Engineer: The target is the metazoan alpha-ketoglutarate-dependent dioxygenase alkB homolog 7, mitochondrial isoform X3: MNSLIGMMSAIHGYRETERAKWNEENTKIINKVRVKAFPPGKPQLKFVHVLDLAAEGKIKPHVDSIRFCGDIIAGLSLLSDSVMRLTMVNHEEECKHDFFLPRRSLYIMSGIARQKYNHEVLGPEESIFEGKPVPRARRISIICRCEAESECD

The starting antibody Fv, its heavy (HC) and light (LC) chains each numbered sequentially, is: VH: EVQLVESGGGVVQPGGSLRLSCAASGFTFSGYWMSWIRQAPGKGLEWVSGISPKGTYTYYRDSVKGRFTISRDNSRKTLYLQMNSLRAEDTAVYYCARFDFTYEDAIGYAYWGQGTTVTVSS VL: DIVMTQTPLSLPVTPGEPASISCRSNQDLSGGPFPNALEWYLQKPGQSPRLLIYKASNRLSGVPDRFSGSGAGTDFTLRISRVEAEDVGVYYCMQSHNDFDTFGQGTKVDIK

Analyst: All structures and binding changes here are computed predictions, not laboratory measurements.

Engineer: The first round changes HC tryptophan 33 to isoleucine and HC lysine 54 to valine. What happens?

Analyst: The pair is predicted to destabilize the complex severely. In CDR-H1, Trp33 rests against target Arg67, while Lys54 in CDR-H2 hydrogen-bonds to target Glu149 and touches Asp153. The variant has no reliable pose. Losing the broad ring or the positive charge could be responsible.

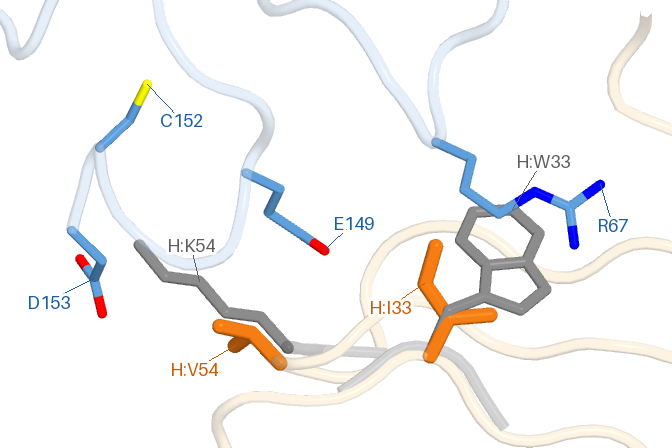
HC tryptophan 33 to isoleucine and lysine 54 to valine, overlaid on the earlier pose near target Arg67, Glu149 and Asp153, with old side chains gray, new ones orange and target residues blue. In every panel, a dashed line is a polar contact in that particular model; the text goes by what most predictions agree on, which may be fewer bonds.

Engineer: What about HC phenylalanine 99 to glutamate?

Analyst: By the model, it is far less likely to bind. This CDR-H3 ring lies against target Arg67 and Phe68, and with glutamate no clear placement emerges. A nearby arginine apparently does not make an acid a substitute for the ring.

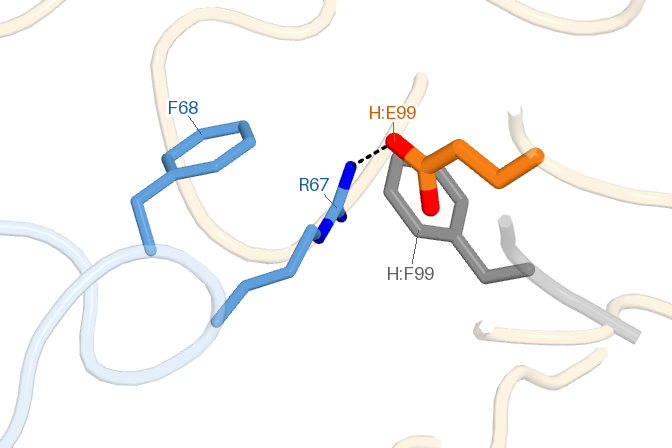
HC phenylalanine 99 to glutamate, with target Arg67 and Phe68.

Engineer: And HC threonine 56 to arginine with LC aspartate 99 to glutamate?

Analyst: Predicted stability is about unchanged, so the incumbent stays. Thr56 hydrogen-bonds to target Glu149; in a shifted pose, arginine adds salt bridges to target Glu151 and Asp153. In CDR-L3, glutamate preserves the aspartate's hydrogen bonds to target Ser65 and the Ile66 backbone, but loses the Arg67 backbone. Gains and losses may cancel.

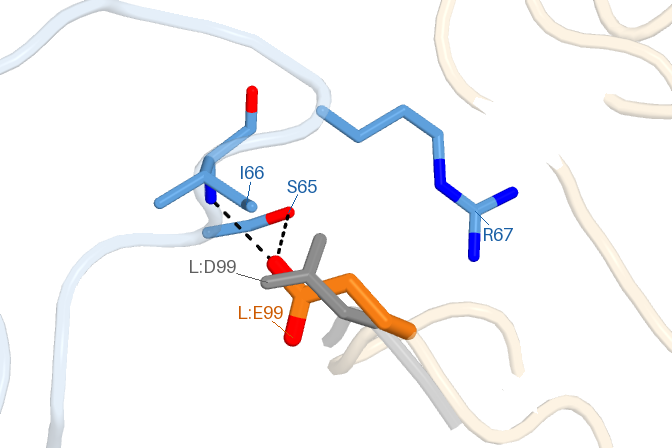
LC aspartate 99 to glutamate, with target Ser65, Ile66 and Arg67.

Engineer: How does LC aspartate 99 to tyrosine fare?

Analyst: A large destabilization is predicted. Aspartate fits against the target's Ser65 to Arg67 loop, whereas the tyrosine variant cannot be placed with confidence. A bulky ring probably cannot reproduce a compact carboxylate's hydrogen bonds.

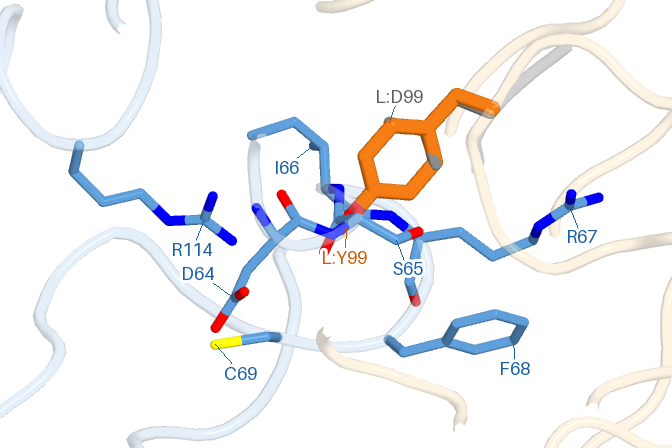
LC aspartate 99 to tyrosine, overlaid on the earlier pose near target Ser65, Ile66 and Arg67.

Engineer: Take HC tyrosine 57 to lysine.

Analyst: That makes binding much less likely, by the model. This CDR-H2 tyrosine leans on target Ile66 and hydrogen-bonds to Gln115 in a target helix. Lysine leaves the pose uncertain, perhaps because a flexible, charged chain covers isoleucine poorly.

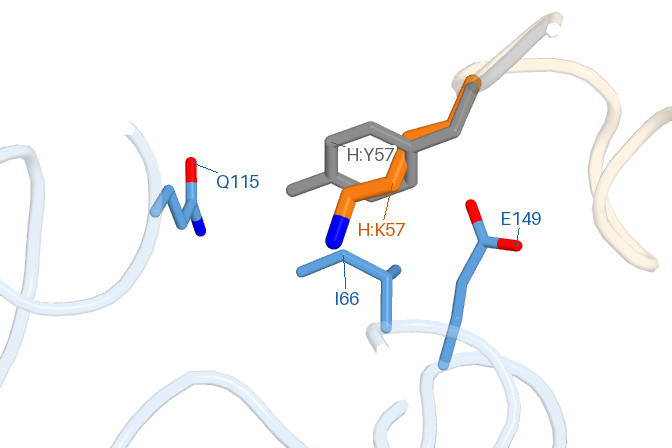
HC tyrosine 57 to lysine, overlaid on the earlier pose near target Ile66 and Gln115.

Engineer: Suppose HC phenylalanine 101 and LC phenylalanine 34 both go to leucine.

Analyst: The model finds binding about as likely, and neither is kept. Both rings contact target Phe68, from CDR-H3 and CDR-L1 respectively. HC Leu101 only grazes it, while LC Leu34 holds on and reaches target Ser65. The pose moves, drawing HC Phe99 and Ala106 off Phe68 but adding backbone hydrogen bonds to target Glu149, which may compensate.

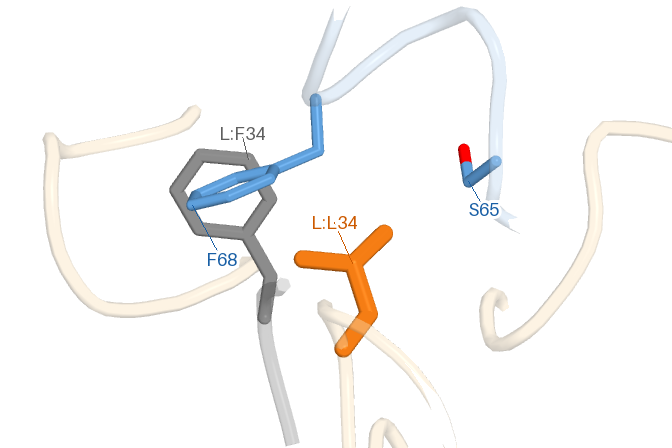
LC phenylalanine 34 to leucine, with target Ser65 and Phe68.

Engineer: What comes of HC proline 53 to glutamate plus HC phenylalanine 99 to aspartate?

Analyst: Together they are predicted to destabilize the complex greatly. Pro53 only brushes target Glu149 and Ser150, Phe99 covers target Arg67 and Phe68, and the variant finds no dependable pose. An acid at 99 echoes the glutamate result, though Glu53 could also repel the target's acidic tail.

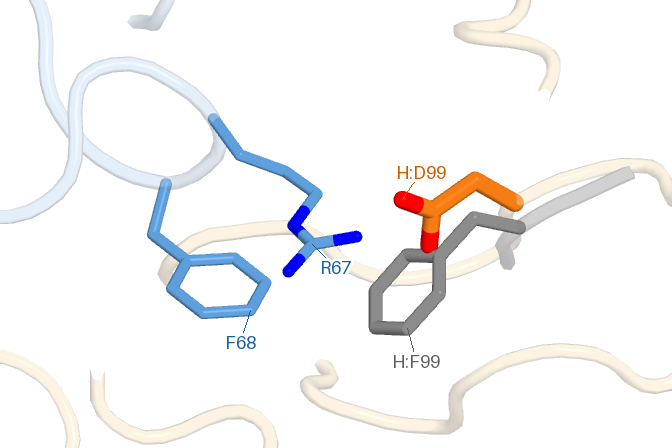
HC phenylalanine 99 to aspartate, overlaid on the earlier pose near target Arg67 and Phe68.

Engineer: And HC tyrosine 57 to aspartate?

Analyst: It is less likely to bind, by the model, though the drop is smaller than with lysine. No trustworthy pose replaces the tyrosine's contacts with target Ile66 and Gln115. Since either charge costs something, the missing ring is a plausible cause.

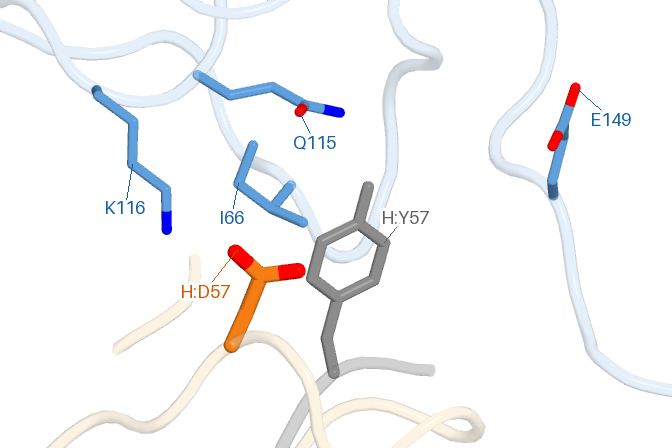
HC tyrosine 57 to aspartate, with target Ile66, Gln115 and Lys116.

Engineer: What does HC tyrosine 103 to aspartate do?

Analyst: This mutation is predicted to stabilize the complex and joins the incumbent. The CDR-H3 tyrosine sits on target Phe47; aspartate instead meets target Leu45 and Lys46, hydrogen-bonding to the lysine's backbone. Backbone hydrogen bonds also appear from HC Gly55 and Thr56 to target Glu149, and from LC Ser96 to target Arg67. A smaller residue may let the antibody settle better.

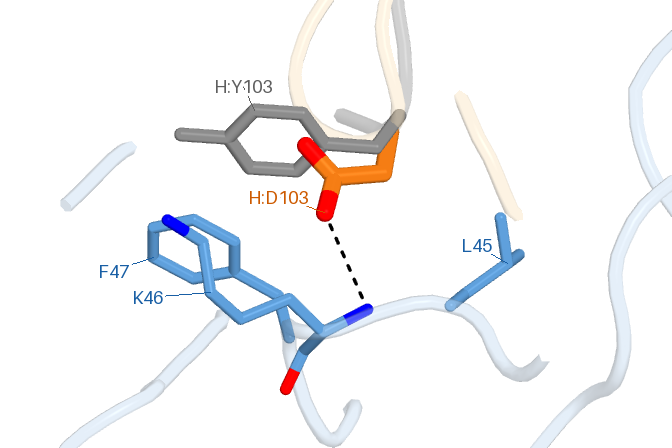
HC tyrosine 103 to aspartate, with target Leu45, Lys46 and Phe47.

Engineer: On that background, how about HC threonine 56 to arginine with LC proline 33 to glycine?

Analyst: There is no appreciable change in predicted stability, and the incumbent stands. Arginine keeps threonine's hold on target Glu149 and adds a salt bridge to Asp153. In CDR-L1, proline nestles against target Asp64 and Arg145, whereas glycine hardly makes contact. The pose shifts, and LC Lys55 loses its salt bridge to target Glu18, possibly offsetting the gain.

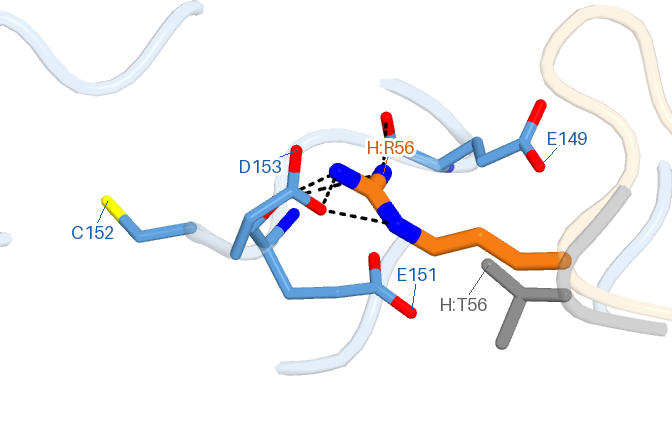
HC threonine 56 to arginine, with target Glu149, Glu151 and Asp153.

Engineer: And LC phenylalanine 34 to methionine?

Analyst: Binding becomes more likely, by the model, so methionine is carried forward. Both side chains press on target Phe68, and a flexible one may fit it more closely. The contacts do not really explain the gain: hydrogen bonds from HC Lys54 and Gly55 to target Glu149 disappear, and HC Asp103 now sits near the like-charged target Glu147.

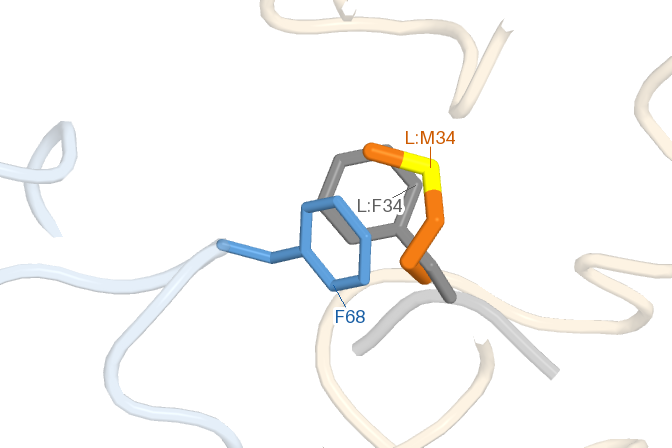
LC phenylalanine 34 to methionine, with target Phe68.

Engineer: What if LC leucine 29 and LC aspartate 99 both become glycine?

Analyst: The complex is predicted to be heavily destabilized, with no convincing pose. Leu29 has no consistent target contact, while Asp99 bonds along the target's Ser65 to Arg67 loop. Removing that carboxylate is the likelier cause, but glycine at 29 could also loosen CDR-L1.

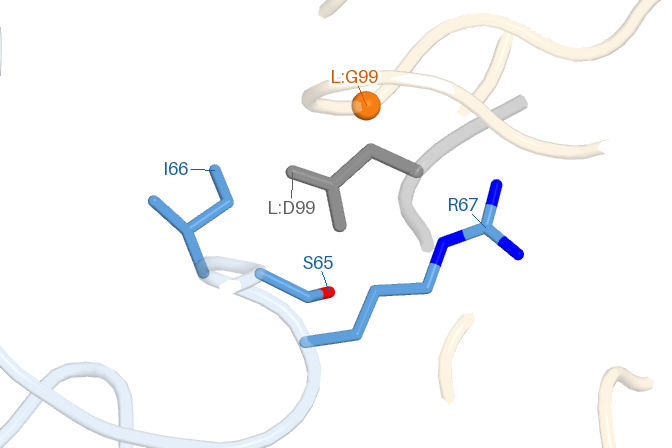
LC aspartate 99 to glycine, with target Ser65, Ile66 and Arg67.

Engineer: Consider HC tyrosine 57 to phenylalanine with HC aspartate 103 to proline.

Analyst: The prediction is a more stable complex, and both enter the incumbent. Phenylalanine gives up the hydrogen bond to target Gln115 but stays on Ile66, which HC Trp33 now touches too. Proline loses the aspartate's contact with target Leu45 but lies against Glu147 without the charge conflict. That relief may help, though neither mutation can be credited alone.

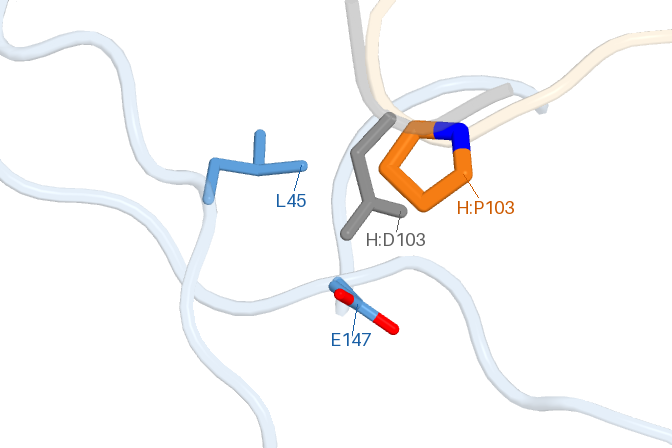
HC aspartate 103 to proline, with target Leu45 and Glu147.

Engineer: From there, HC phenylalanine 57 to arginine?

Analyst: By the model, that variant is far less likely to bind. Arginine still touches target Ile66 and even restores a hydrogen bond to Gln115, so the contacts alone do not account for it. Taken with lysine and aspartate, it suggests this position prefers an uncharged ring.

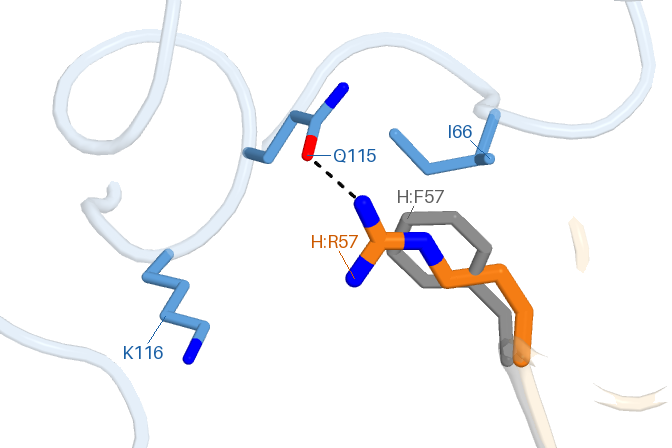
HC phenylalanine 57 to arginine, with target Ile66, Gln115 and Lys116.

Engineer: How do LC aspartate 28 to asparagine and LC serine 30 to leucine compare?

Analyst: Predicted stability stays essentially level, and the incumbent remains. Neither original CDR-L1 residue engages the target steadily. Asparagine just skims target Met8 and leucine target Ile11, while HC Trp33 slips off target Ile66. These positions seem too peripheral to matter much.

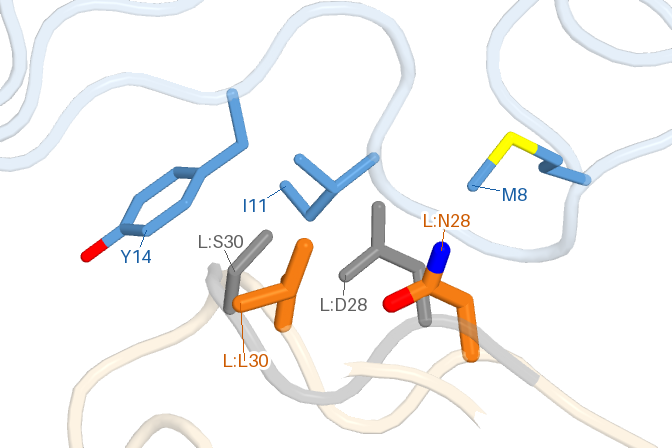
LC aspartate 28 to asparagine and serine 30 to leucine, with target Met8, Ile11 and Tyr14.

Engineer: Which design comes out best overall?

Analyst: The one carrying HC tyrosine 57 to phenylalanine, HC tyrosine 103 to proline and LC phenylalanine 34 to methionine. By the model, it is far more likely to bind than the start, with a confidently placed interface: VH: EVQLVESGGGVVQPGGSLRLSCAASGFTFSGYWMSWIRQAPGKGLEWVSGISPKGTFTYYRDSVKGRFTISRDNSRKTLYLQMNSLRAEDTAVYYCARFDFTPEDAIGYAYWGQGTTVTVSS VL: DIVMTQTPLSLPVTPGEPASISCRSNQDLSGGPMPNALEWYLQKPGQSPRLLIYKASNRLSGVPDRFSGSGAGTDFTLRISRVEAEDVGVYYCMQSHNDFDTFGQGTKVDIK

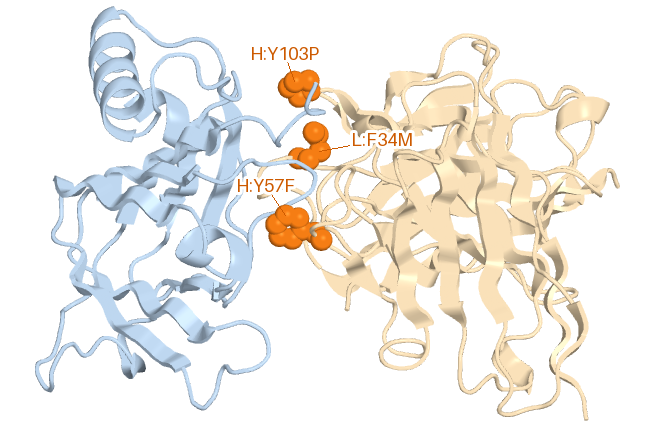
The final complex, target pale blue and binder pale orange, with side chains that differ from the start as orange spheres.

Engineer: What does this target want from a binder?

Analyst: The predictions favor a grip on the target loop from Ser65 to Phe68. Its side chains take mostly hydrophobic partners: HC Trp33 and an aromatic at HC 57 for Ile66, HC Phe99 and Phe101 for Arg67 and Phe68, and LC Pro33 and Met34 for Phe68. The polar contacts come from CDR-L3, where Asp99 hydrogen-bonds to Ser65 and the loop's backbone, and Asp101 pairs with Arg67. Glutamate at LC 99 appears tolerable. At HC 103, beside target Glu147, the favored design has a compact, neutral proline.

The predictions argue against charges at HC 57, acids at HC 99, tyrosine and probably glycine at LC 99, and replacing HC Trp33 and Lys54 together with isoleucine and valine. Extra salt bridges to the target's acidic tail bring no net predicted gain in the combinations tried.